# Mutating a nanobody against an actinomycete arsenate reductase

The target, an arsenate reductase from Actinomycetes (possibly a single domain of it): MEIWHNPRCSKSRAAKQRLDDEGVEYTERRYLDDAPTAEELDHVLTLLGKEPWEIARTKEPAYPKLLEQDRAKWIAHMVANPSLIERPIIIDGDSAHIER

The starting nanobody: QVQLVESGGGLVQVGGSLRLSCVVSGSVSNIILVGWYRQAPGKRREMVADILANGFLDYAGSVKGRFTISRDNAKKTSYLQMNNVKPEDTGVYYCRLLTLDDYWGQGTQVTVSS

Folding the sequences together gives this model.
């Protein structure tokens, strides 16, 4: 199990606390400091069943409102600007969800 | 007042080479992609090559292995190196700069002759 964690986000802290309370072993990914590769984000999006623009934080300064909806272009932009990625993301084997 | 100016177009023989340049004037920030697009008469404008935000290069299948996109950030210039050109490469070539706004050049004609 892996959590893509932002310690400055209350929802991300709550999700981490839930995993700790449940006694689950998990890996913490500080995705803002250790950005995903394009392959990693593509895989996580596949597990979420989402296109990248569906999980992009629209109020971020880097939000690319004129970029056409092309999966590869959005992934490239989001790995270069990881603050765009909605968090936290819980990845458990072959499944994932955004916990809000 | 961002402006994009293409140059280097012209007549080239089949199998030949041509290098296009696009100079950006004005102040630019938050670059999302830099690209080259083309339009043949009676056809839609199509992507030829993009430099994506993470530095990855994306090419149209029809030009892969023959064309190379590059950028010189100090000169605020992008390049399209066109090698082994074919008649189907004939068209008007436009440079694109996507930031929070979408900028296009006026285009430069490339004509491939036998």
């Amino acid at each position: 199990m892996e959590i893509w964690h932002n310690p400055r986000c209350s929802k991300s802290r709550a999700a981490k606390q839930r995993l700790d309370d449940e006694g689950v072993e998990y890996t913490e990914r500080r995705y803002l400091d250790d950005a995903p590769t394009a392959e990693e984000l593509d895989h996580v999006l596949t597990l979420l069943g989402k296109e990248p623009w569906e999980i992009a934080r629209t109020k971020e300064p880097a939000y690319p409102k004129l970029l056409e909806q092309d999966r590869a272009k959005w992934i490239a932009h989001m790995v270069a600007n990881p603050s765009l990625i909605e968090r936290p993301i819980i990845i458990d084997g072959d499944s994932a969800h955004i916990e809000r | 007042q961002v402006q994009l100016v293409e140059s280097g177009g012209g007549l080239v023989q089949v199998g030949g080479s041509l290098r296009l340049s696009c100079v950006v004037s004005g102040s630019v920030s938050n670059i999302i992609l830099v690209g080259w697009y083309r339009q043949a008469p009676g056809k839609r404008r199509e992507m030829v090559a993009d430099i994506l935000a993470n530095g990855f290069l994306d090419y149209a299948g029809s030009v892969k292995g023959r064309f190379t996109i590059s950028r010189d950030n100090a000169k605020k210039t992008s390049y399209l190196q066109m090698n082994n050109v074919k008649p189907e490469d004939t068209g008007v070539y436009y440079c694109r700069l996507l930031t929070l706004d979408d900028y296009w050049g006026q285009g430069t004609q490339v004509t491939v002759s036998s």

The site combines a target loop, including Pro61, Pro64, Lys65, Leu66, Leu67 and Glu68, with a helical face bearing Ala72, Lys73, Ala76, His77, Val79 and Ala80. Both chains are numbered sequentially, without an antibody numbering scheme.

Initially, the nanobody's CDR1 rests Ile32 on Pro64, Leu67 and His77, and Leu33 on Lys73. In CDR2, Asp50 forms a salt bridge with Lys73, Leu52 meets Lys73 and Ala76, and Asn54 meets Ala76. In CDR3, Arg96 pairs with Glu68, and Leu98 lies against Leu66 and Leu67.

All structures and outcomes here are computed by a predictive model, not measured in an assay. Each variant is built on and compared with the current lead, the best design so far.

## Glutamate in place of Asp102

Glutamate in place of the nanobody's Asp102, in CDR3, gives a predicted gain and becomes the current lead. Aspartate only grazes the target's Leu66, while glutamate lies near the like-charged Glu68, which hardly explains an improvement. The benefit may arise elsewhere: although Leu33 leaves Lys73, Asp50 packs against that lysine, Phe56 meets Ala72, and Asn54 hydrogen-bonds to the Ala76 backbone.

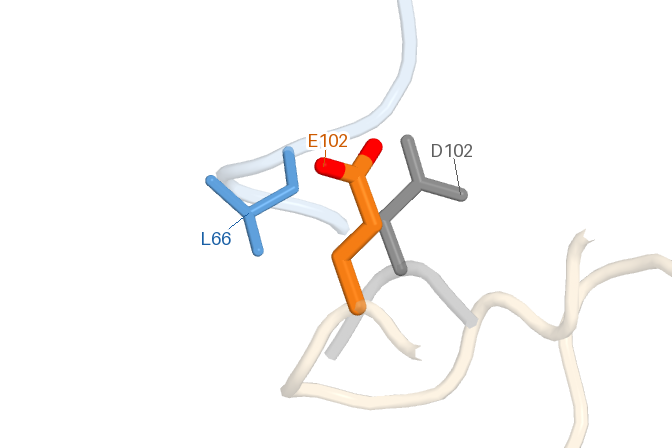
Glutamate in place of Asp102 near the target's Leu66, with the old side chain gray, the new one orange and target residues blue. Dashes in these pictures mark polar contacts in a single prediction; only those that persist from model to model count as bonds in the text.

## Phenylalanine in place of Leu98

Phenylalanine in place of Leu98 in CDR3 brings a large predicted loss. Leucine sits against the target's Leu66 and Leu67, but the variant cannot be placed reliably. A rigid aromatic ring may be too bulky here, though without a dependable structure this is conjecture.

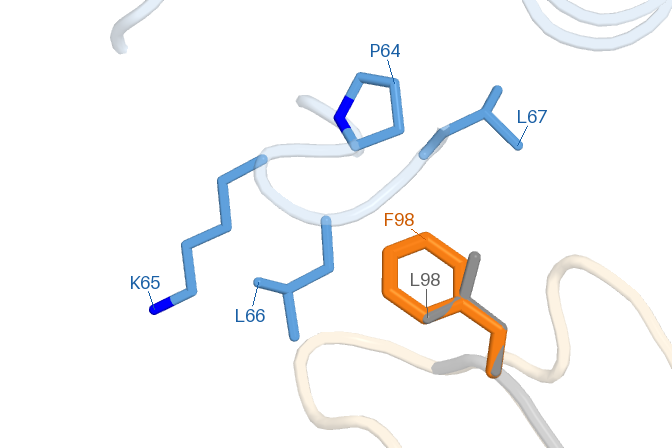
Phenylalanine in place of Leu98, overlaid on the earlier pose, with target Pro64, Lys65, Leu66 and Leu67.

## Arginine in place of Leu100

Arginine in place of Leu100 in CDR3 is predicted to be helpful and is carried forward. Leucine skims the target's Pro61, Tyr63, Lys65 and Leu66; arginine skims only the last two, and Ile32 loses its contact with Leu67. These contacts do not account for the gain, though a polar residue may suit so loosely packed a position.

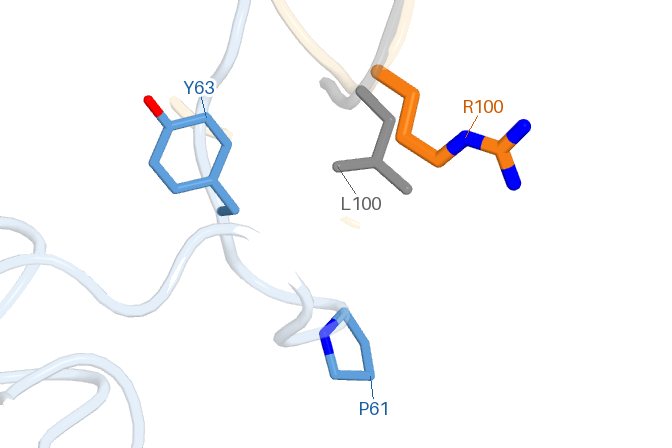
Arginine in place of Leu100 beside target Pro61 and Tyr63.

## Threonine in place of Glu102

With threonine in place of Glu102, the predicted effect is negative, so glutamate stays. The mutation removes the like-charge pairing with the target's Glu68 and leaves a faint touch on Leu66, much as aspartate had. Both shorter residues thus fare worse than glutamate, for reasons their contacts leave unclear.

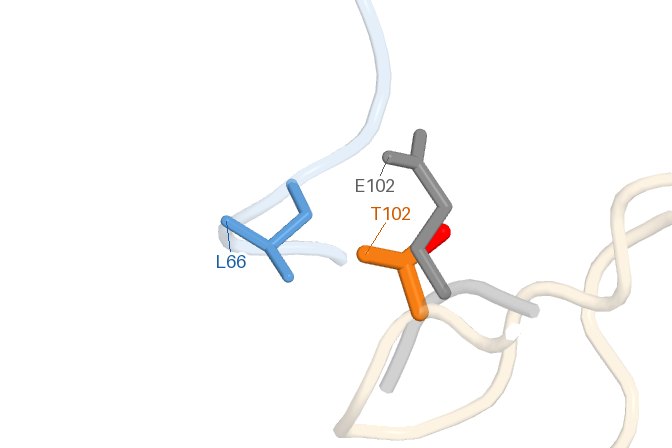
Threonine in place of Glu102 near target Leu66.

## Methionine in place of Leu52

Methionine in place of Leu52 in CDR2 is expected to enhance affinity, making this variant the current lead. By this stage leucine packs only against the target's Lys73, whereas methionine also reaches Ala76 and His77, and Ile32 regains Leu67. The flexible, unbranched chain probably follows the helix surface more closely.

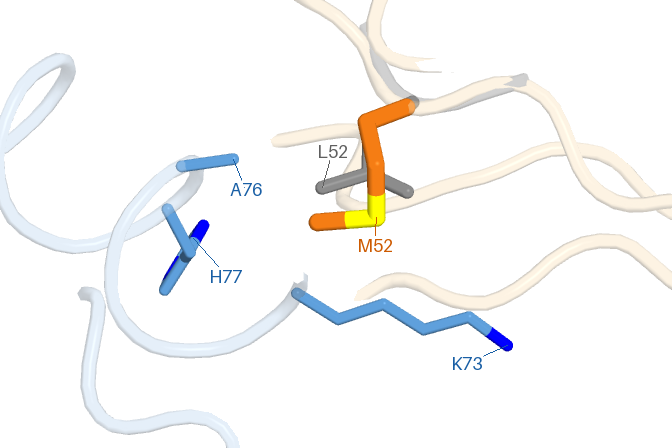
Methionine in place of Leu52 with target Lys73, Ala76 and His77.

## Histidine in place of Asp58

Histidine in place of Asp58 in CDR2 produces a predicted loss. Aspartate forms a salt bridge with the target's Lys73 despite the nearby Asp70; histidine keeps only the packing against the lysine. The nanobody's Tyr37 gains a hydrogen bond to Glu68, but Asp50 nears that same acid, Ile32 leaves Leu67 and Phe56 leaves Lys73. The bridge appears to be worth more than relief from Asp70.

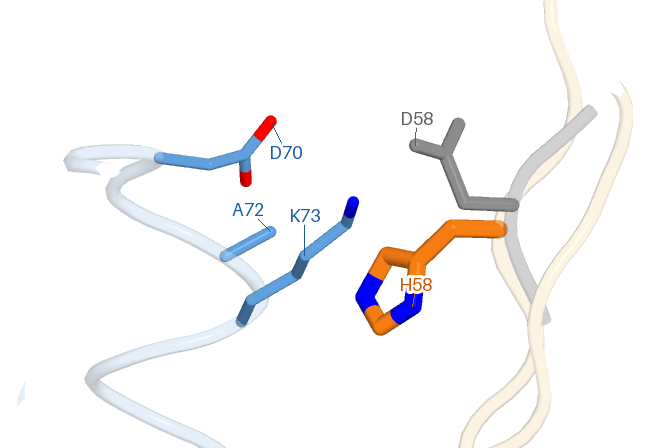
Histidine in place of Asp58 with target Asp70, Ala72 and Lys73.

## Isoleucine in place of Asp50

Isoleucine in place of Asp50 in CDR2 is predicted to be very harmful. Aspartate both packs against and pairs with the target's Lys73, and without it no trustworthy binding arrangement emerges. A hydrocarbon side chain cannot balance the lysine's charge, which is the likely cause.

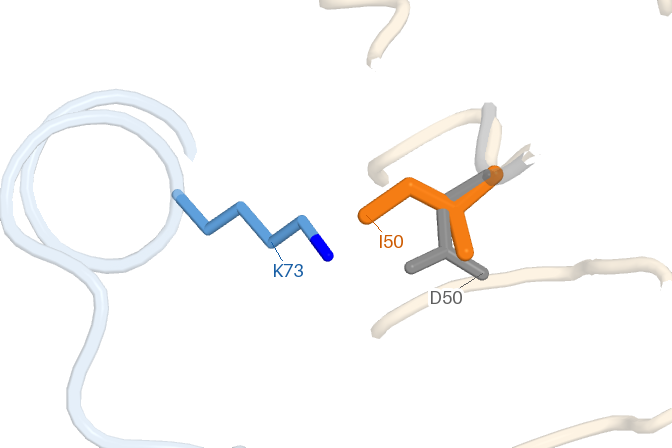
Isoleucine in place of Asp50, overlaid on the earlier pose, with target Lys73.

## Proline in place of Leu33 and asparagine in place of Asp50

Combining proline in place of Leu33 with asparagine in place of Asp50 gives a large predicted loss, and the complex is too uncertain to interpret. In the current lead, Leu33 only brushes the target's Leu67, while Asp50 bridges to Lys73. Asparagine removes that negative charge and proline could distort CDR1, but their effects cannot be separated.

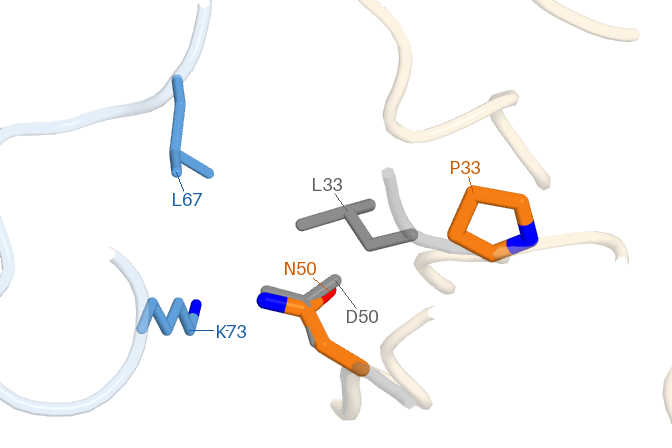
Proline in place of Leu33 and asparagine in place of Asp50, overlaid on the earlier pose, with target Leu67 and Lys73.

## Tryptophan in place of both Asn54 and Asp58

Tryptophan in place of both Asn54 and Asp58 is expected to reduce affinity sharply. Trp54 trades a hydrogen bond to the target's Ala76 backbone for packing on Ala76, His77 and Ala80. Trp58 touches Ala72 and Lys73 but forfeits the salt bridge. Meanwhile Met52 loses Lys73, and Phe56 loses both Ala72 and Lys73, suggesting that the rings crowd their CDR2 neighbours. Either mutation could be responsible.

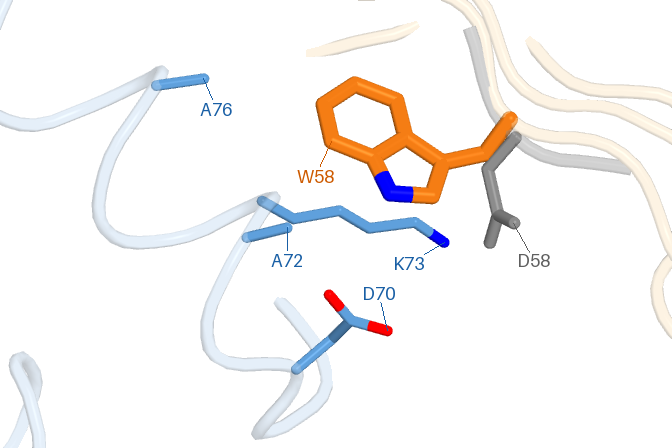
Tryptophan in place of Asp58 with target Asp70, Ala72, Lys73 and Ala76.

## Glutamate in place of Asp50

Glutamate in place of Asp50 is predicted to be harmless but no improvement, and the current lead stands. The salt bridge to the target's Lys73 survives, although packing against it lapses and the longer acid approaches Glu68. Charge seems to matter more here than exact length.

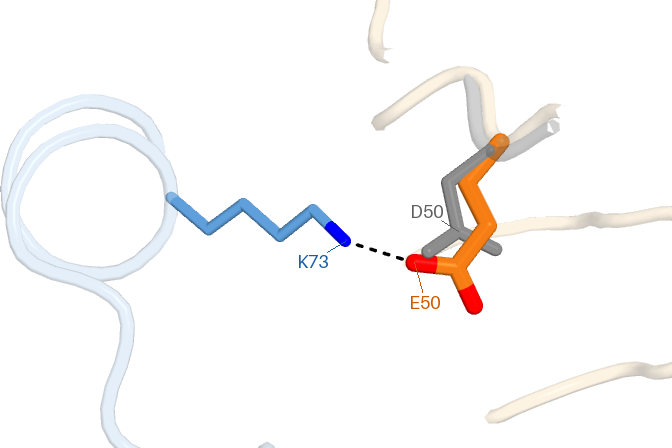
Glutamate in place of Asp50 with target Lys73.

## Tyrosine in place of Phe56

For tyrosine in place of Phe56 in CDR2, the predicted effect is neutral, and phenylalanine is retained. The ring still lies on the target's Ala72 and Lys73 but no longer on Ala76, and Asn54 loses its backbone hydrogen bond. Neither contact appears essential, and the added hydroxyl brings no evident benefit.

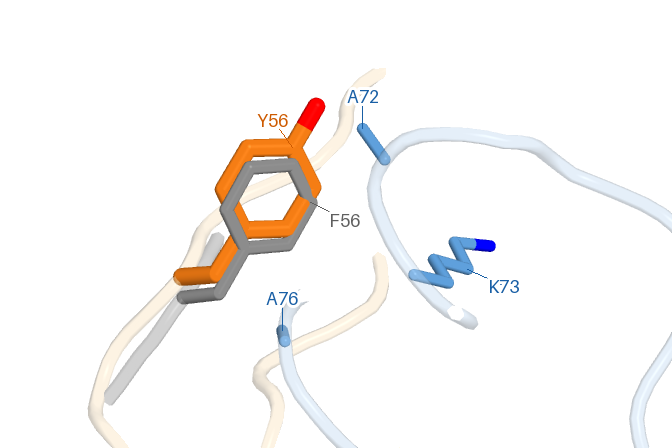
Tyrosine in place of Phe56 with target Ala72, Lys73 and Ala76.

## Glutamine in place of Asn54 and alanine in place of Leu98

A large predicted loss follows from glutamine in place of Asn54 together with alanine in place of Leu98. Glutamine keeps the hydrogen bond to the target's Ala76 and adds packing there, but alanine gives up Leu67 and scarcely reaches Leu66. Met52 picks up Leu67, while Glu68 loses its bridge to Arg96 and ends up near Asp50 and Asp58. The lost leucine packing is the likelier cause, although it is not tested alone.

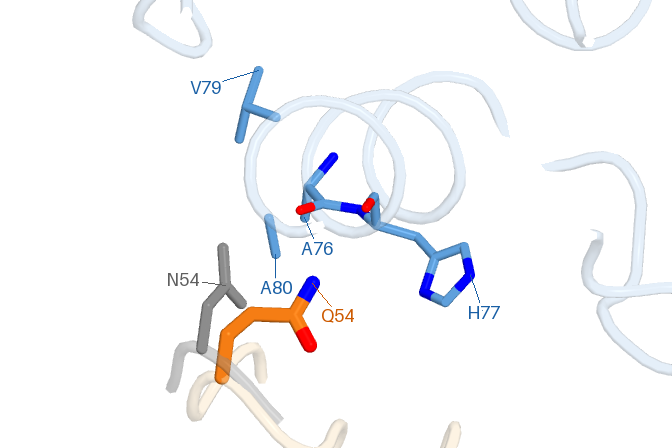
Glutamine in place of Asn54 with target Ala76, His77, Val79 and Ala80.

## Phenylalanine in place of Arg100

Phenylalanine in place of Arg100 is predicted to be harmful. In the current lead, arginine now hydrogen-bonds to the backbone of the target's Pro61, despite the positive Lys65 nearby. Phenylalanine packs on Pro61 but cannot make that bond with its side chain. Like the original leucine, it may be too nonpolar for this position.

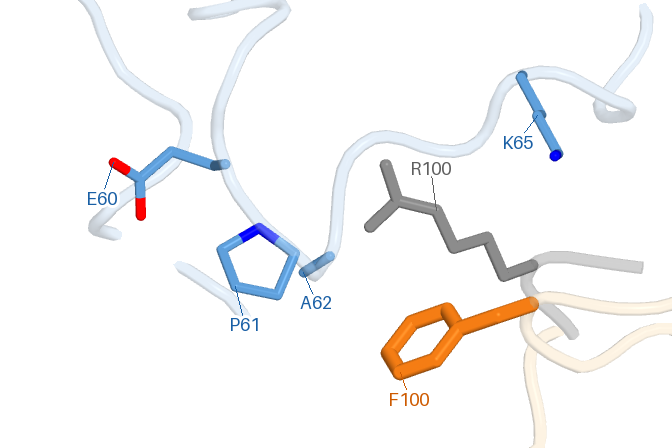
Phenylalanine in place of Arg100 with target Glu60, Pro61, Ala62 and Lys65.

## Isoleucine in place of Leu33 and tyrosine in place of Arg100

The predicted effect of isoleucine in place of Leu33 plus tyrosine in place of Arg100 is negative. Ile33 packs on the target's Leu67, which leucine only brushed, but Ile32 loses that contact. Tyrosine preserves the hydrogen bond to Pro61 and packs on Pro61 and Ala62. Keeping the bond is therefore not enough in this pair, and the loss cannot be assigned to either mutation.

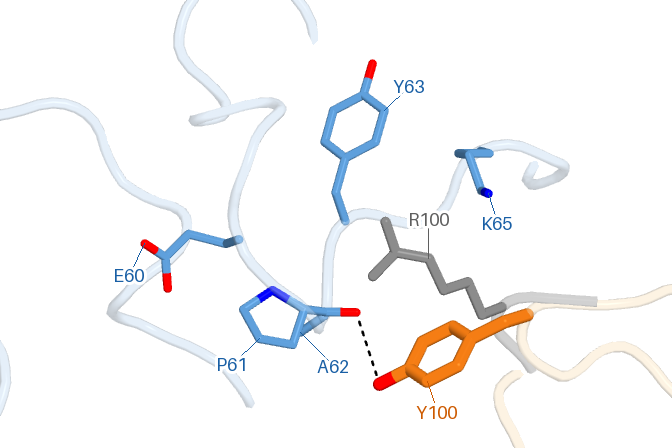
Tyrosine in place of Arg100 with target Glu60, Pro61, Ala62, Tyr63 and Lys65.

## Tyrosine in place of Ile32 and isoleucine in place of Leu98

Tyrosine in place of Ile32 with isoleucine in place of Leu98 is predicted to be severely harmful, leaving the nanobody's placement uncertain. The original pair covers the target's Pro64, Leu66, Leu67 and His77. A larger ring or altered branching could spoil this shared patch, and the variant does not reveal which.

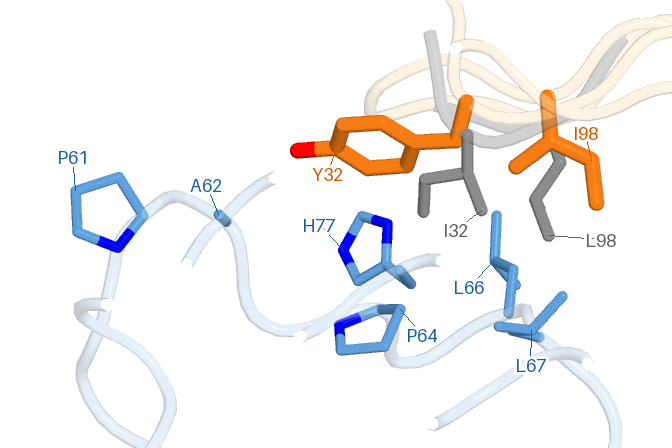
Tyrosine in place of Ile32 and isoleucine in place of Leu98, overlaid on the earlier pose, with target Pro61, Ala62, Pro64, Leu66, Leu67 and His77.

## Glutamate in place of Ile32

Glutamate in place of Ile32 in CDR1 is expected to reduce affinity greatly. It still touches the target's Pro64 and His77 but loses Leu67. New contacts from Met52 to Leu67 and from Asn54 to Ala80 do not compensate, probably because placing a charge against a largely nonpolar patch is costly.

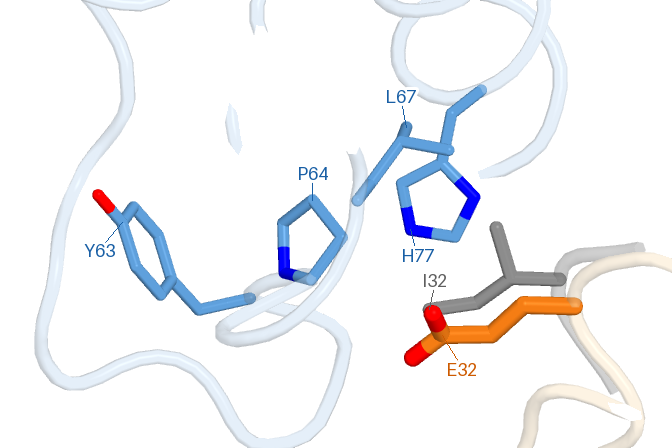
Glutamate in place of Ile32 with target Tyr63, Pro64, Leu67 and His77.

## Threonine in place of Asp50

Threonine in place of Asp50 yields a large predicted loss. The bridge to the target's Lys73 disappears, and threonine finds no consistent partner. The nanobody shifts position and Ile32 leaves Leu67. Polarity alone apparently cannot substitute for the negative charge.

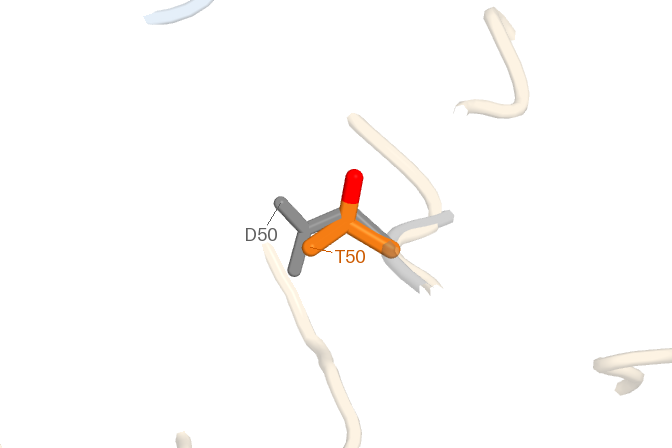
Threonine in place of Asp50, with the old binder overlaid on the new pose and no target residue close enough to draw.

## Glutamate in place of Asp50 and leucine in place of Asn54

Glutamate in place of Asp50 combined with leucine in place of Asn54 gives a predicted gain and becomes the current lead. Glutamate maintains the salt bridge to the target's Lys73, while leucine exchanges the Ala76 hydrogen bond for packing on Val79 and Ala80. Since Glu50 alone is neutral, this new hydrophobic contact probably supplies the benefit, though the mutations may cooperate.

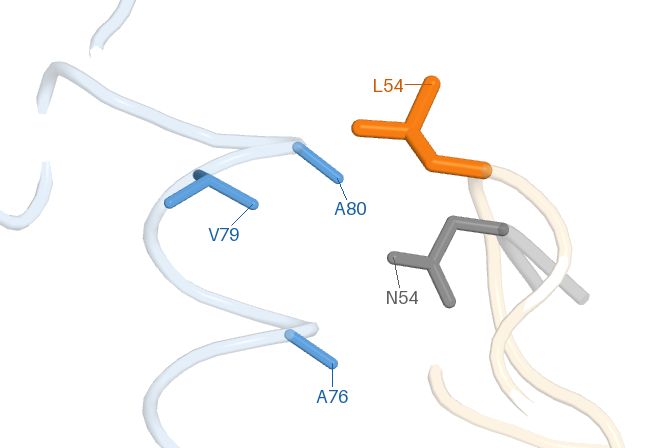
Leucine in place of Asn54 with target Ala76, Val79 and Ala80.

## What the target wants from a binder

The best design carries Glu50, Met52, Leu54, Arg100 and Glu102, with a confidently modelled interface and a large predicted gain over the start.

Its sequence is: QVQLVESGGGLVQVGGSLRLSCVVSGSVSNIILVGWYRQAPGKRREMVAEIMALGFLDYAGSVKGRFTISRDNAKKTSYLQMNNVKPEDTGVYYCRLLTRDEYWGQGTQVTVSS

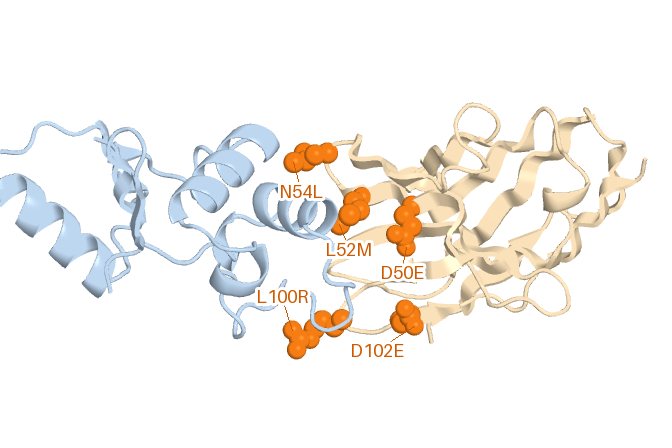
The final complex, with the target pale blue, the nanobody pale orange and side chains that differ from the start as orange spheres.

The predictions favor acidic partners for the target's Lys73: aspartate or glutamate at nanobody position 50, and aspartate at 58. They also favor aliphatic residues over Pro64, Leu66, Leu67 and His77, where no tested replacement rivals Ile32 and Leu98. Beside these, Arg96 pairs with the target's Glu68, though it is never mutated.

Along the helix, the preference is for nonpolar packing, with methionine at 52, leucine at 54 reaching Val79 and Ala80, and phenylalanine or tyrosine at 56. In CDR3, arginine at 100 and glutamate at 102 are favored despite nearby like charges, for reasons the contacts only partly explain.

The predictions argue against removing either acid that pairs with Lys73, putting a charge at 32 or an aromatic ring at 98, and installing tryptophans at both 54 and 58. Added contact is a poor guide when it comes at the expense of a salt bridge or of neighbouring residues' packing.